# Shaping a nanobody against mouse Bspry

The target is mouse Bspry, the B box and SPRY domain-containing protein. The site is a patch of strands ringed by loops, mixing aromatic, small and charged side chains.

Target sequence: SPLLTQLWAASVLGSLSGVEEVLIDERTVSPLLHLSEDRRTLTFIAKKSKVCSDEPERFDHWPNALAATAFQTGLHAWIVNVKHSCAYKVGVASDQLPRKGSGNDCRLGHNAFSWVFSRYDQEFCFSHNGYHEPLPLLRCPAQLGMLLDLQAGELVFYEPASGTVLHIHRASFPQVLFPVFAVADQLISIVRGPLAT

Starting nanobody: EVQLVESGGGVVQPGGSLRLSCAASGFTFSSYAMYWYRQAAGIERELIASIYSGGSTNYVDSVKGRFTISRDNSENTMYLQMNSLRAEDTGLYYCASLDIYEGWTTEYDFDYWGQGTLVTVSS

Backbone model:
Amino acid sequence: SPLLTQLWAASVLGSLSGVEEVLIDERTVSPLLHLSEDRRTLTFIAKKSKVCSDEPERFDHWPNALAATAFQTGLHAWIVNVKHSCAYKVGVASDQLPRKGSGNDCRLGHNAFSWVFSRYDQEFCFSHNGYHEPLPLLRCPAQLGMLLDLQAGELVFYEPASGTVLHIHRASFPQVLFPVFAVADQLISIVRGPLAT
Amino acid sequence: EVQLVESGGGVVQPGGSLRLSCAASGFTFSSYAMYWYRQAAGIERELIASIYSGGSTNYVDSVKGRFTISRDNSENTMYLQMNSLRAEDTGLYYCASLDIYEGWTTEYDFDYWGQGTLVTVSS
């Protein structure tokens, strides 16, 4: 039931006491993005500012980046501050996500290698493999939490302030998943968990 | 053919105001998000304001409260009202319509940029 699902989500979120340390892998960062010194903030700059042309892991067209840490088992959580952006995607991607080119195989949500919650304008969506599910949110979240349960095969998007579950996706995920990010308006930032203070 | 033409730049004293215009043609203007960028000497272009067809607007912190982006779809024109101008606002201002990011809209094009209009804030 919806009530039991909400109570379960609140209990699971509370039991995680802190979020994991998730940092952006600078080798993956699109030239359309600037990565902050602490590796938590991606700022959309629209024009290549720093390009390492021989980095095989760098996205070269879409404004994407991956986290440095991959998840293979267990339960993981991280939070992204999205209040400054009207155009972003956040979620998980397989290590097999292609990095190069303007095709859909590198475009988050448009391929079998990426699963993302996205905002564009006033519209929110969950996307995977070219299927886009509109999410009729009552208000724009300032923070977006992700909970990945690899044992259960669940990816949960939630609002940390209220504990509200925004979307649950169930799938048989590949062996190795990275947190993945895209931003095409201003910036997004990975939030340190309460225990990181 | 897609054209974006900026106008309204000029020389102004600190604390002054300017209104920039971006005239668009060759595409369905009302369906696209539109952006203002600026480029100061020796610095890369920065996105300073955006306006979406569904009503969202967004601003970089350095201009929030001072600049206002707007659009008139009947005239295919986007505007940037710049108030309380500072020396740091000096630069070349570009309008753009970008197809770099989308969720699930039905219309996509290649990136389009104007040629820029120069704003100089000096005493």

Every structure and every effect on binding here is a computational prediction, not a measurement. Numbering runs sequentially along each chain, with no antibody scheme, and residues belong to the nanobody unless marked as the target's. Each step modifies the reference, meaning the best design so far.

At the start, CDR2 hydrogen-bonds to target Asp121 and Asp185. In CDR3, Leu98 and Ile100 rest against target Phe44, while Tyr101 lies across target Ala87, Tyr88, Lys89, Tyr120 and Ala184.

## Step 1: L98R/T106L/F110Y

What L98R/T106L/F110Y produces is probably weaker predicted binding. Among these CDR3 residues, Arg98 still meets target Phe44, Leu106 only grazes target His61, and Tyr110 finds no lasting partner. The nanobody shifts, pulling Ile100 off target Phe44 and Tyr101 off target Ala87 and Lys89.

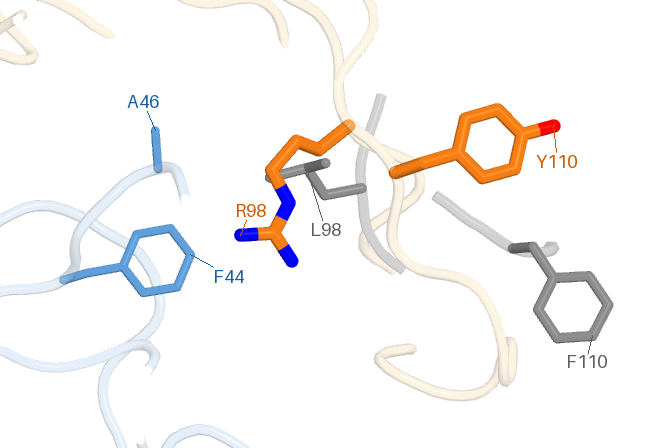
L98R and F110Y with target Phe44 and Ala46, showing old side chains in gray, new ones in orange and target residues in blue. In every panel, a dashed line is a polar contact in that particular model; the text counts only contacts that most of the models share.

## Step 2: L98R/E102K

The L98R/E102K variant leads to a predicted affinity loss. Arg98 stays on target Phe44, but Lys102 gives up the glutamate's faint contact with target Arg107, and the pose again shifts. Added positive charge may suit this partly basic surface poorly.

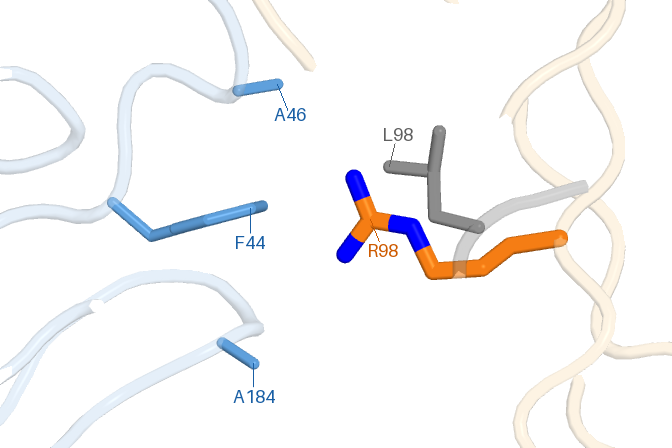
L98R with target Phe44, Ala46 and Ala184.

## Step 3: I100T/T105E/T106W/E107T

The thing to know about I100T/T105E/T106W/E107T is that it greatly strengthens the predicted interaction, becoming the reference. Positions 105 and 106 previously had no steady partners. Now Glu105 forms salt bridges with target Lys89 and Arg107 and a hydrogen bond to target His110. Trp106 spreads over target Trp62, Pro63, Ala87, Tyr88, Lys89, Tyr120, Ala182 and Ala184, taking over some of Tyr101's ground.

Thr100 and Thr107 only brush the target. An acid beside basic residues and a broad ring on a largely nonpolar patch plausibly explain the gain, though no substitution is tested alone.

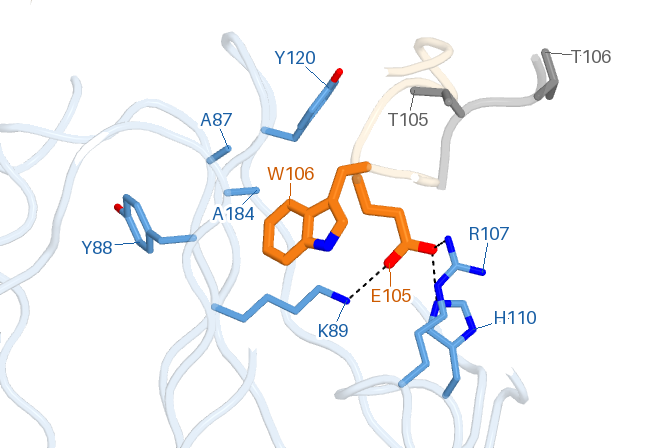
T106W and T105E with target Tyr88, Lys89, Arg107, His110 and Tyr120, the old binder overlaid on the new pose.

## Step 4: D99Y/W104T

Next to the reference, D99Y/W104T is predicted to bind slightly worse. Tyr99 trades the aspartate's hydrogen bond to target Tyr120 for contacts with target Phe44 and Ala184. Trp104 had leaned on target His110, Cys125 and His132, an area the much smaller threonine hardly reaches.

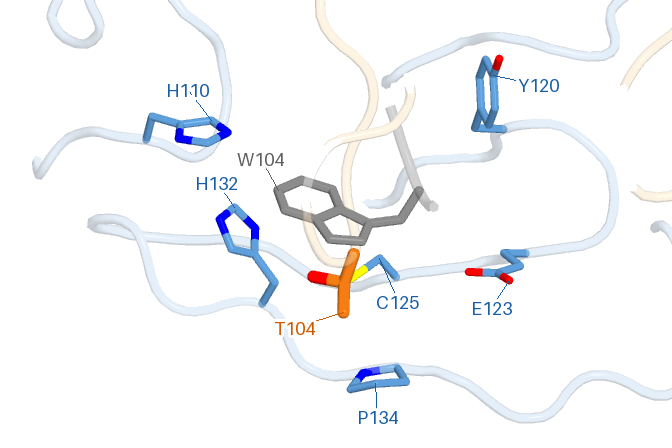
W104T with target His110, Cys125, His132 and Pro134.

## Step 5: L98R/E102S/W104H

L98R/E102S/W104H produces weaker modelled binding. Arg98 hydrogen-bonds to the backbone of target Ala184, and His104 to target Glu123. However, neutral Ser102 cannot keep the glutamate's salt bridge to target Arg107, and Tyr108 leaves target Phe44 as Arg98 arrives there.

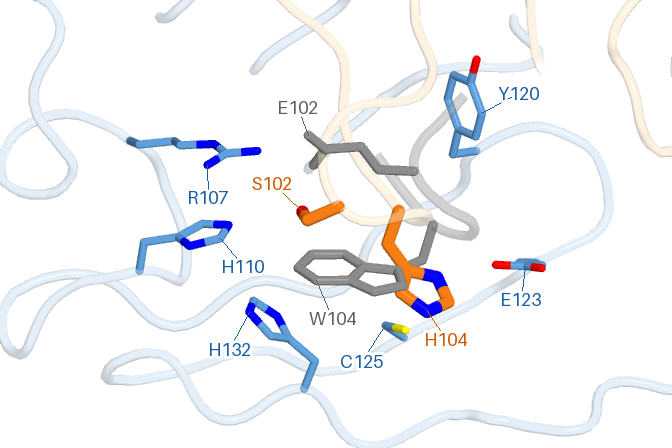
W104H and E102S with target Arg107, Glu123 and Cys125.

## Step 6: E102S/E105D/W106F

E102S/E105D/W106F brings a slight loss of predicted affinity. Asp105 preserves the salt bridges to target Lys89 and Arg107, but the bridge from position 102 disappears. Phe106 covers much of the tryptophan's patch without reaching target Trp62 or Pro63. Either loss could contribute.

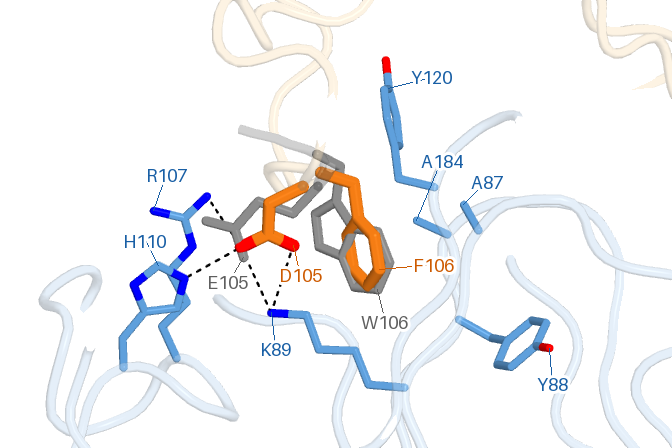
W106F and E105D with target Tyr88, Lys89, Arg107 and Tyr120.

## Step 7: Y32N/E105D

The point about Y32N/E105D is that it strengthens the computed interaction, so it becomes the reference. The shorter Asp105 retains the salt bridges and the hydrogen bond to target His110. Position 32, in CDR1, has no steady contact before or after. Trp104 picks up target Ser127, but the contacts do not clearly explain the improvement.

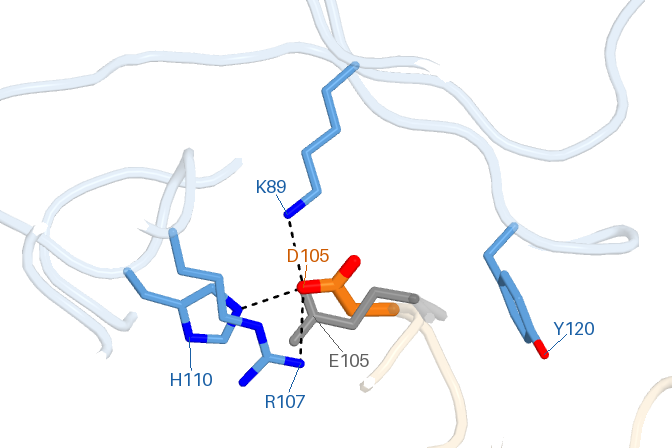
E105D with target Lys89, Arg107, His110 and Tyr120.

## Step 8: L98R/D109E

Compared with the reference, L98R/D109E is expected to bind worse. Where Leu98 grazed target Ala46, Arg98 bonds to the backbone of target Ala184, and neighboring Asp99 loses its hold on target Tyr120. Neither acid at 109 engages the target steadily.

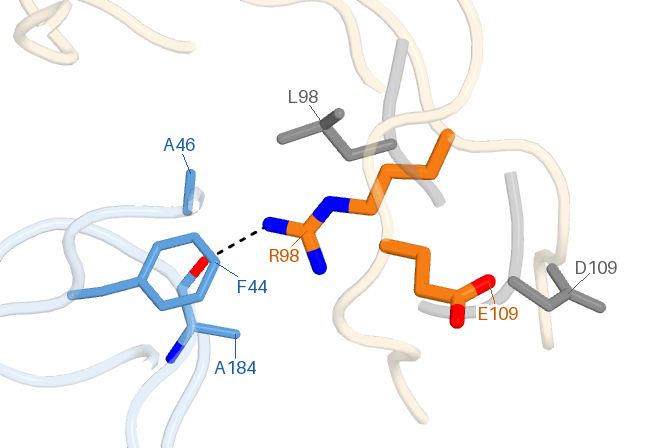
L98R and D109E with target Phe44, Ala46 and Ala184.

## Step 9: L98R/D99I/W104H

What L98R/D99I/W104H yields is weaker predicted binding. Arg98 bonds to the backbone of target Ala46, Ile99 sits against target Tyr120 and Ala184, and His104 keeps target Cys125 and His132. Meanwhile, framework Leu47 loses target Asp185 and Gln186.

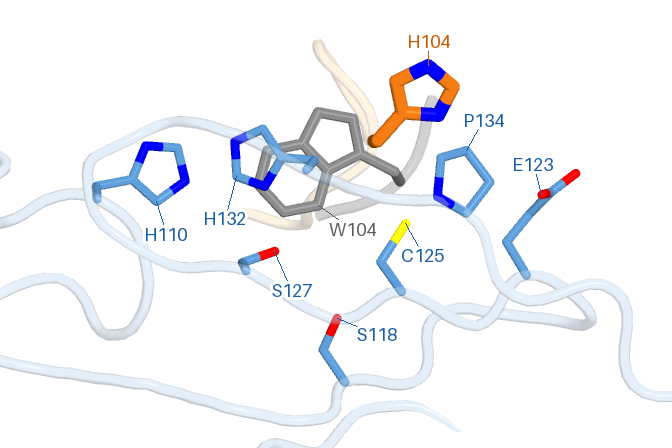
W104H with target His110, Cys125, Ser127 and His132.

## Step 10: D99I/W104H

D99I/W104H gives a slight predicted affinity gain and becomes the reference. Ile99 replaces a hydrogen bond with nonpolar contact on target Tyr120 and Ala184. His104 rests on target Pro134, giving up the tryptophan's wider footprint. CDR1 also joins in, with Ala33 meeting target Tyr120 and Tyr35 meeting target Phe44 and Ala184.

This variant differs from step 9 only in keeping Leu98, which isolates arginine as the liability there.

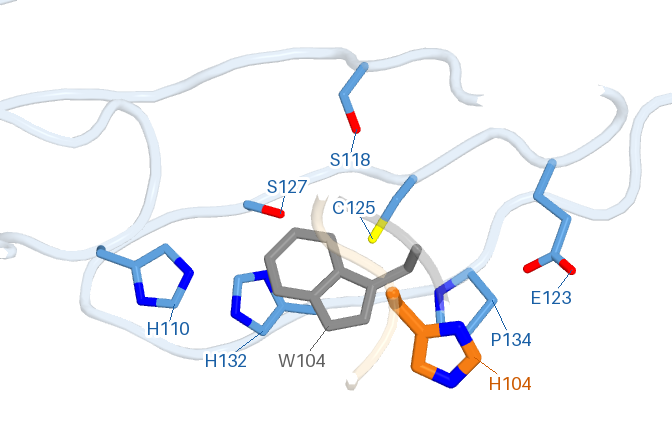
W104H with target Cys125, His132 and Pro134.

## Step 11: L98R/E102S/Y112S

The thing to know about L98R/E102S/Y112S is that it probably weakens the modelled interaction. Arg98 exchanges leucine's contact with target Phe44 for a bond to the backbone of target Ala184, and Tyr35 also leaves that ring. Positions 102 and 112 lack steady contacts either way.

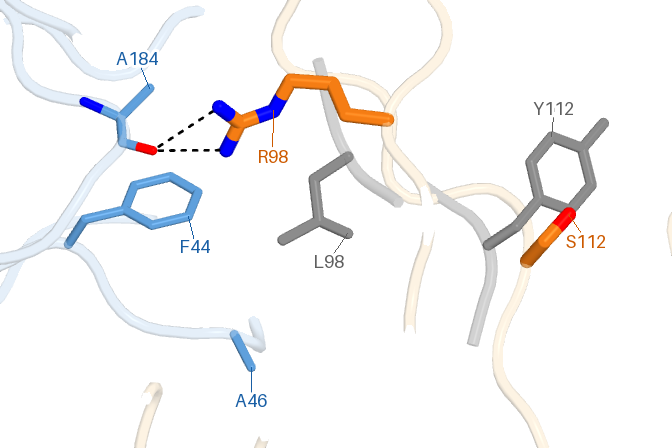
L98R and Y112S with target Phe44, Ala46 and Ala184.

## Step 12: S97R/L98R/E102S

Next to the reference, S97R/L98R/E102S probably binds worse in the prediction. Arg97 and Ser102 find no lasting partners. Arg98 touches target Phe44 and bonds to the backbone of target Ile45 and Ala46, yet Tyr35 and Leu47 both lose contacts.

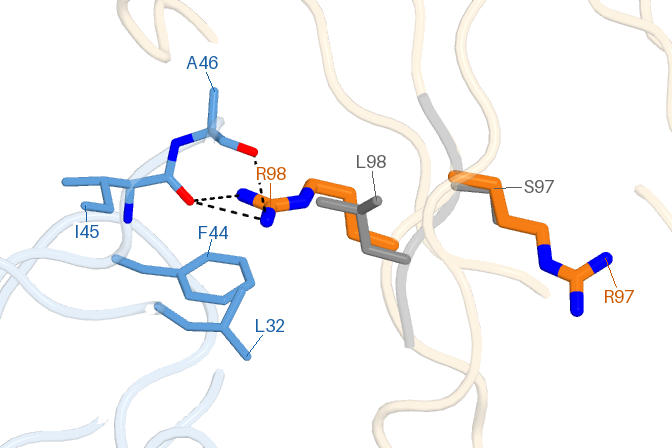
L98R and S97R with target Phe44, Ile45 and Ala46.

## Step 13: L98R/E102S/T107V

L98R/E102S/T107V produces weaker computed binding. Val107, similar in size to threonine but lacking its hydroxyl, loses target Trp62 and Arg107. Arg98 remains against target Phe44, while Tyr35 lets go of it.

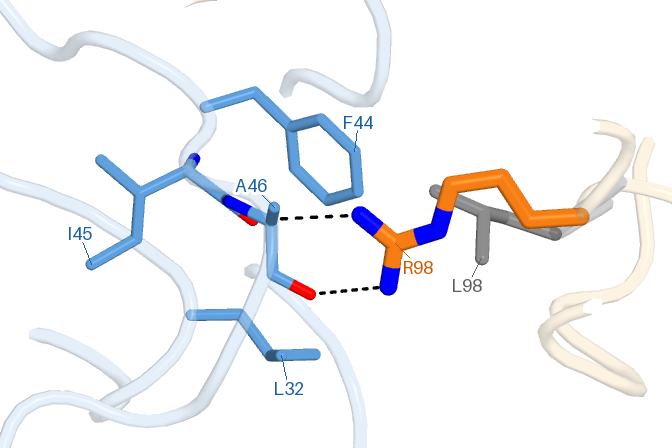
L98R with target Leu32, Phe44, Ile45 and Ala46.

## Step 14: L98R/E102S/D105E

L98R/E102S/D105E leads to a predicted affinity loss. Glu105 keeps the salt bridges but no longer nestles against target His110 and His132. Arg98 engages target Phe44 and Ala184, the very partners Tyr35 loses, suggesting that the two compete.

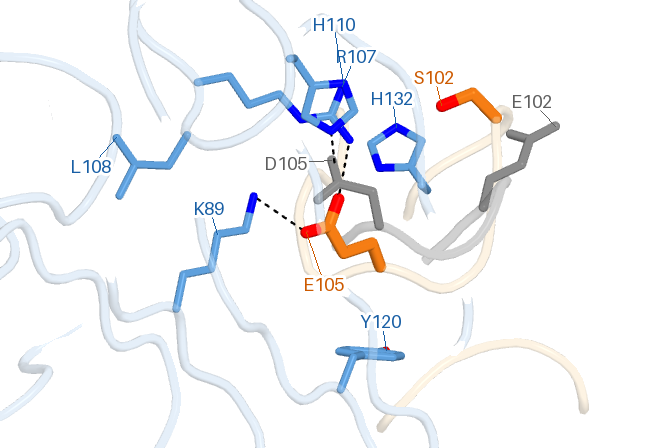
D105E and E102S with target Lys89, Arg107, His110 and His132.

## The resulting design

The best design is that of step 10, predicted to bind far better than the start. It carries Y32N/D99I/I100T/W104H/T105D/T106W/E107T.

Final sequence: EVQLVESGGGVVQPGGSLRLSCAASGFTFSSNAMYWYRQAAGIERELIASIYSGGSTNYVDSVKGRFTISRDNSENTMYLQMNSLRAEDTGLYYCASLITYEGHDWTYDFDYWGQGTLVTVSS

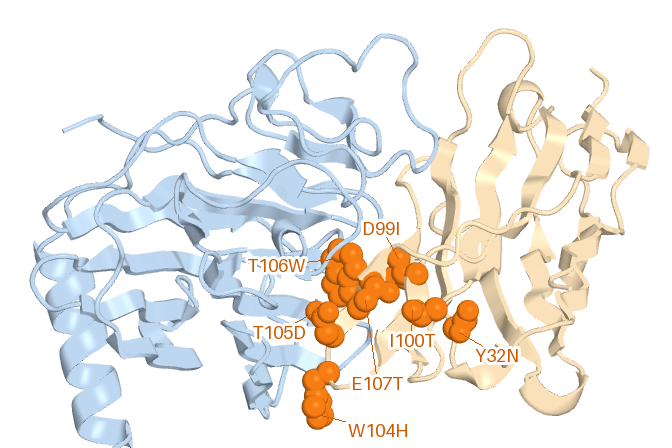
The whole final complex, with the target pale blue, the binder pale orange and side chains that differ from the start as orange spheres.

## What Bspry wants from a binder

The predictions favor a large aromatic at 106, preferably tryptophan, on the patch around target Tyr88 and Tyr120. Beside it they favor an acid at 105, aspartate in the best design, facing target Lys89 and Arg107. Ile99 and His104 add a little as a pair.

Around this core, the favored design covers target Phe44 with nonpolar and aromatic side chains: Leu98, Tyr35 and Tyr108. CDR2 supplies hydrogen bonds to target Asp121 and Asp185 through Ser50, Tyr52, Ser56 and Asn58, though these positions are never varied.

Above all, the predictions argue against arginine at 98. Every variant carrying it fares worse or probably worse, even when it adds hydrogen bonds, perhaps because a long, charged side chain unsettles the surrounding fit. Thr104, Phe106 and Val107 also appear only in losing variants, but always alongside other substitutions, so the case against them is less certain.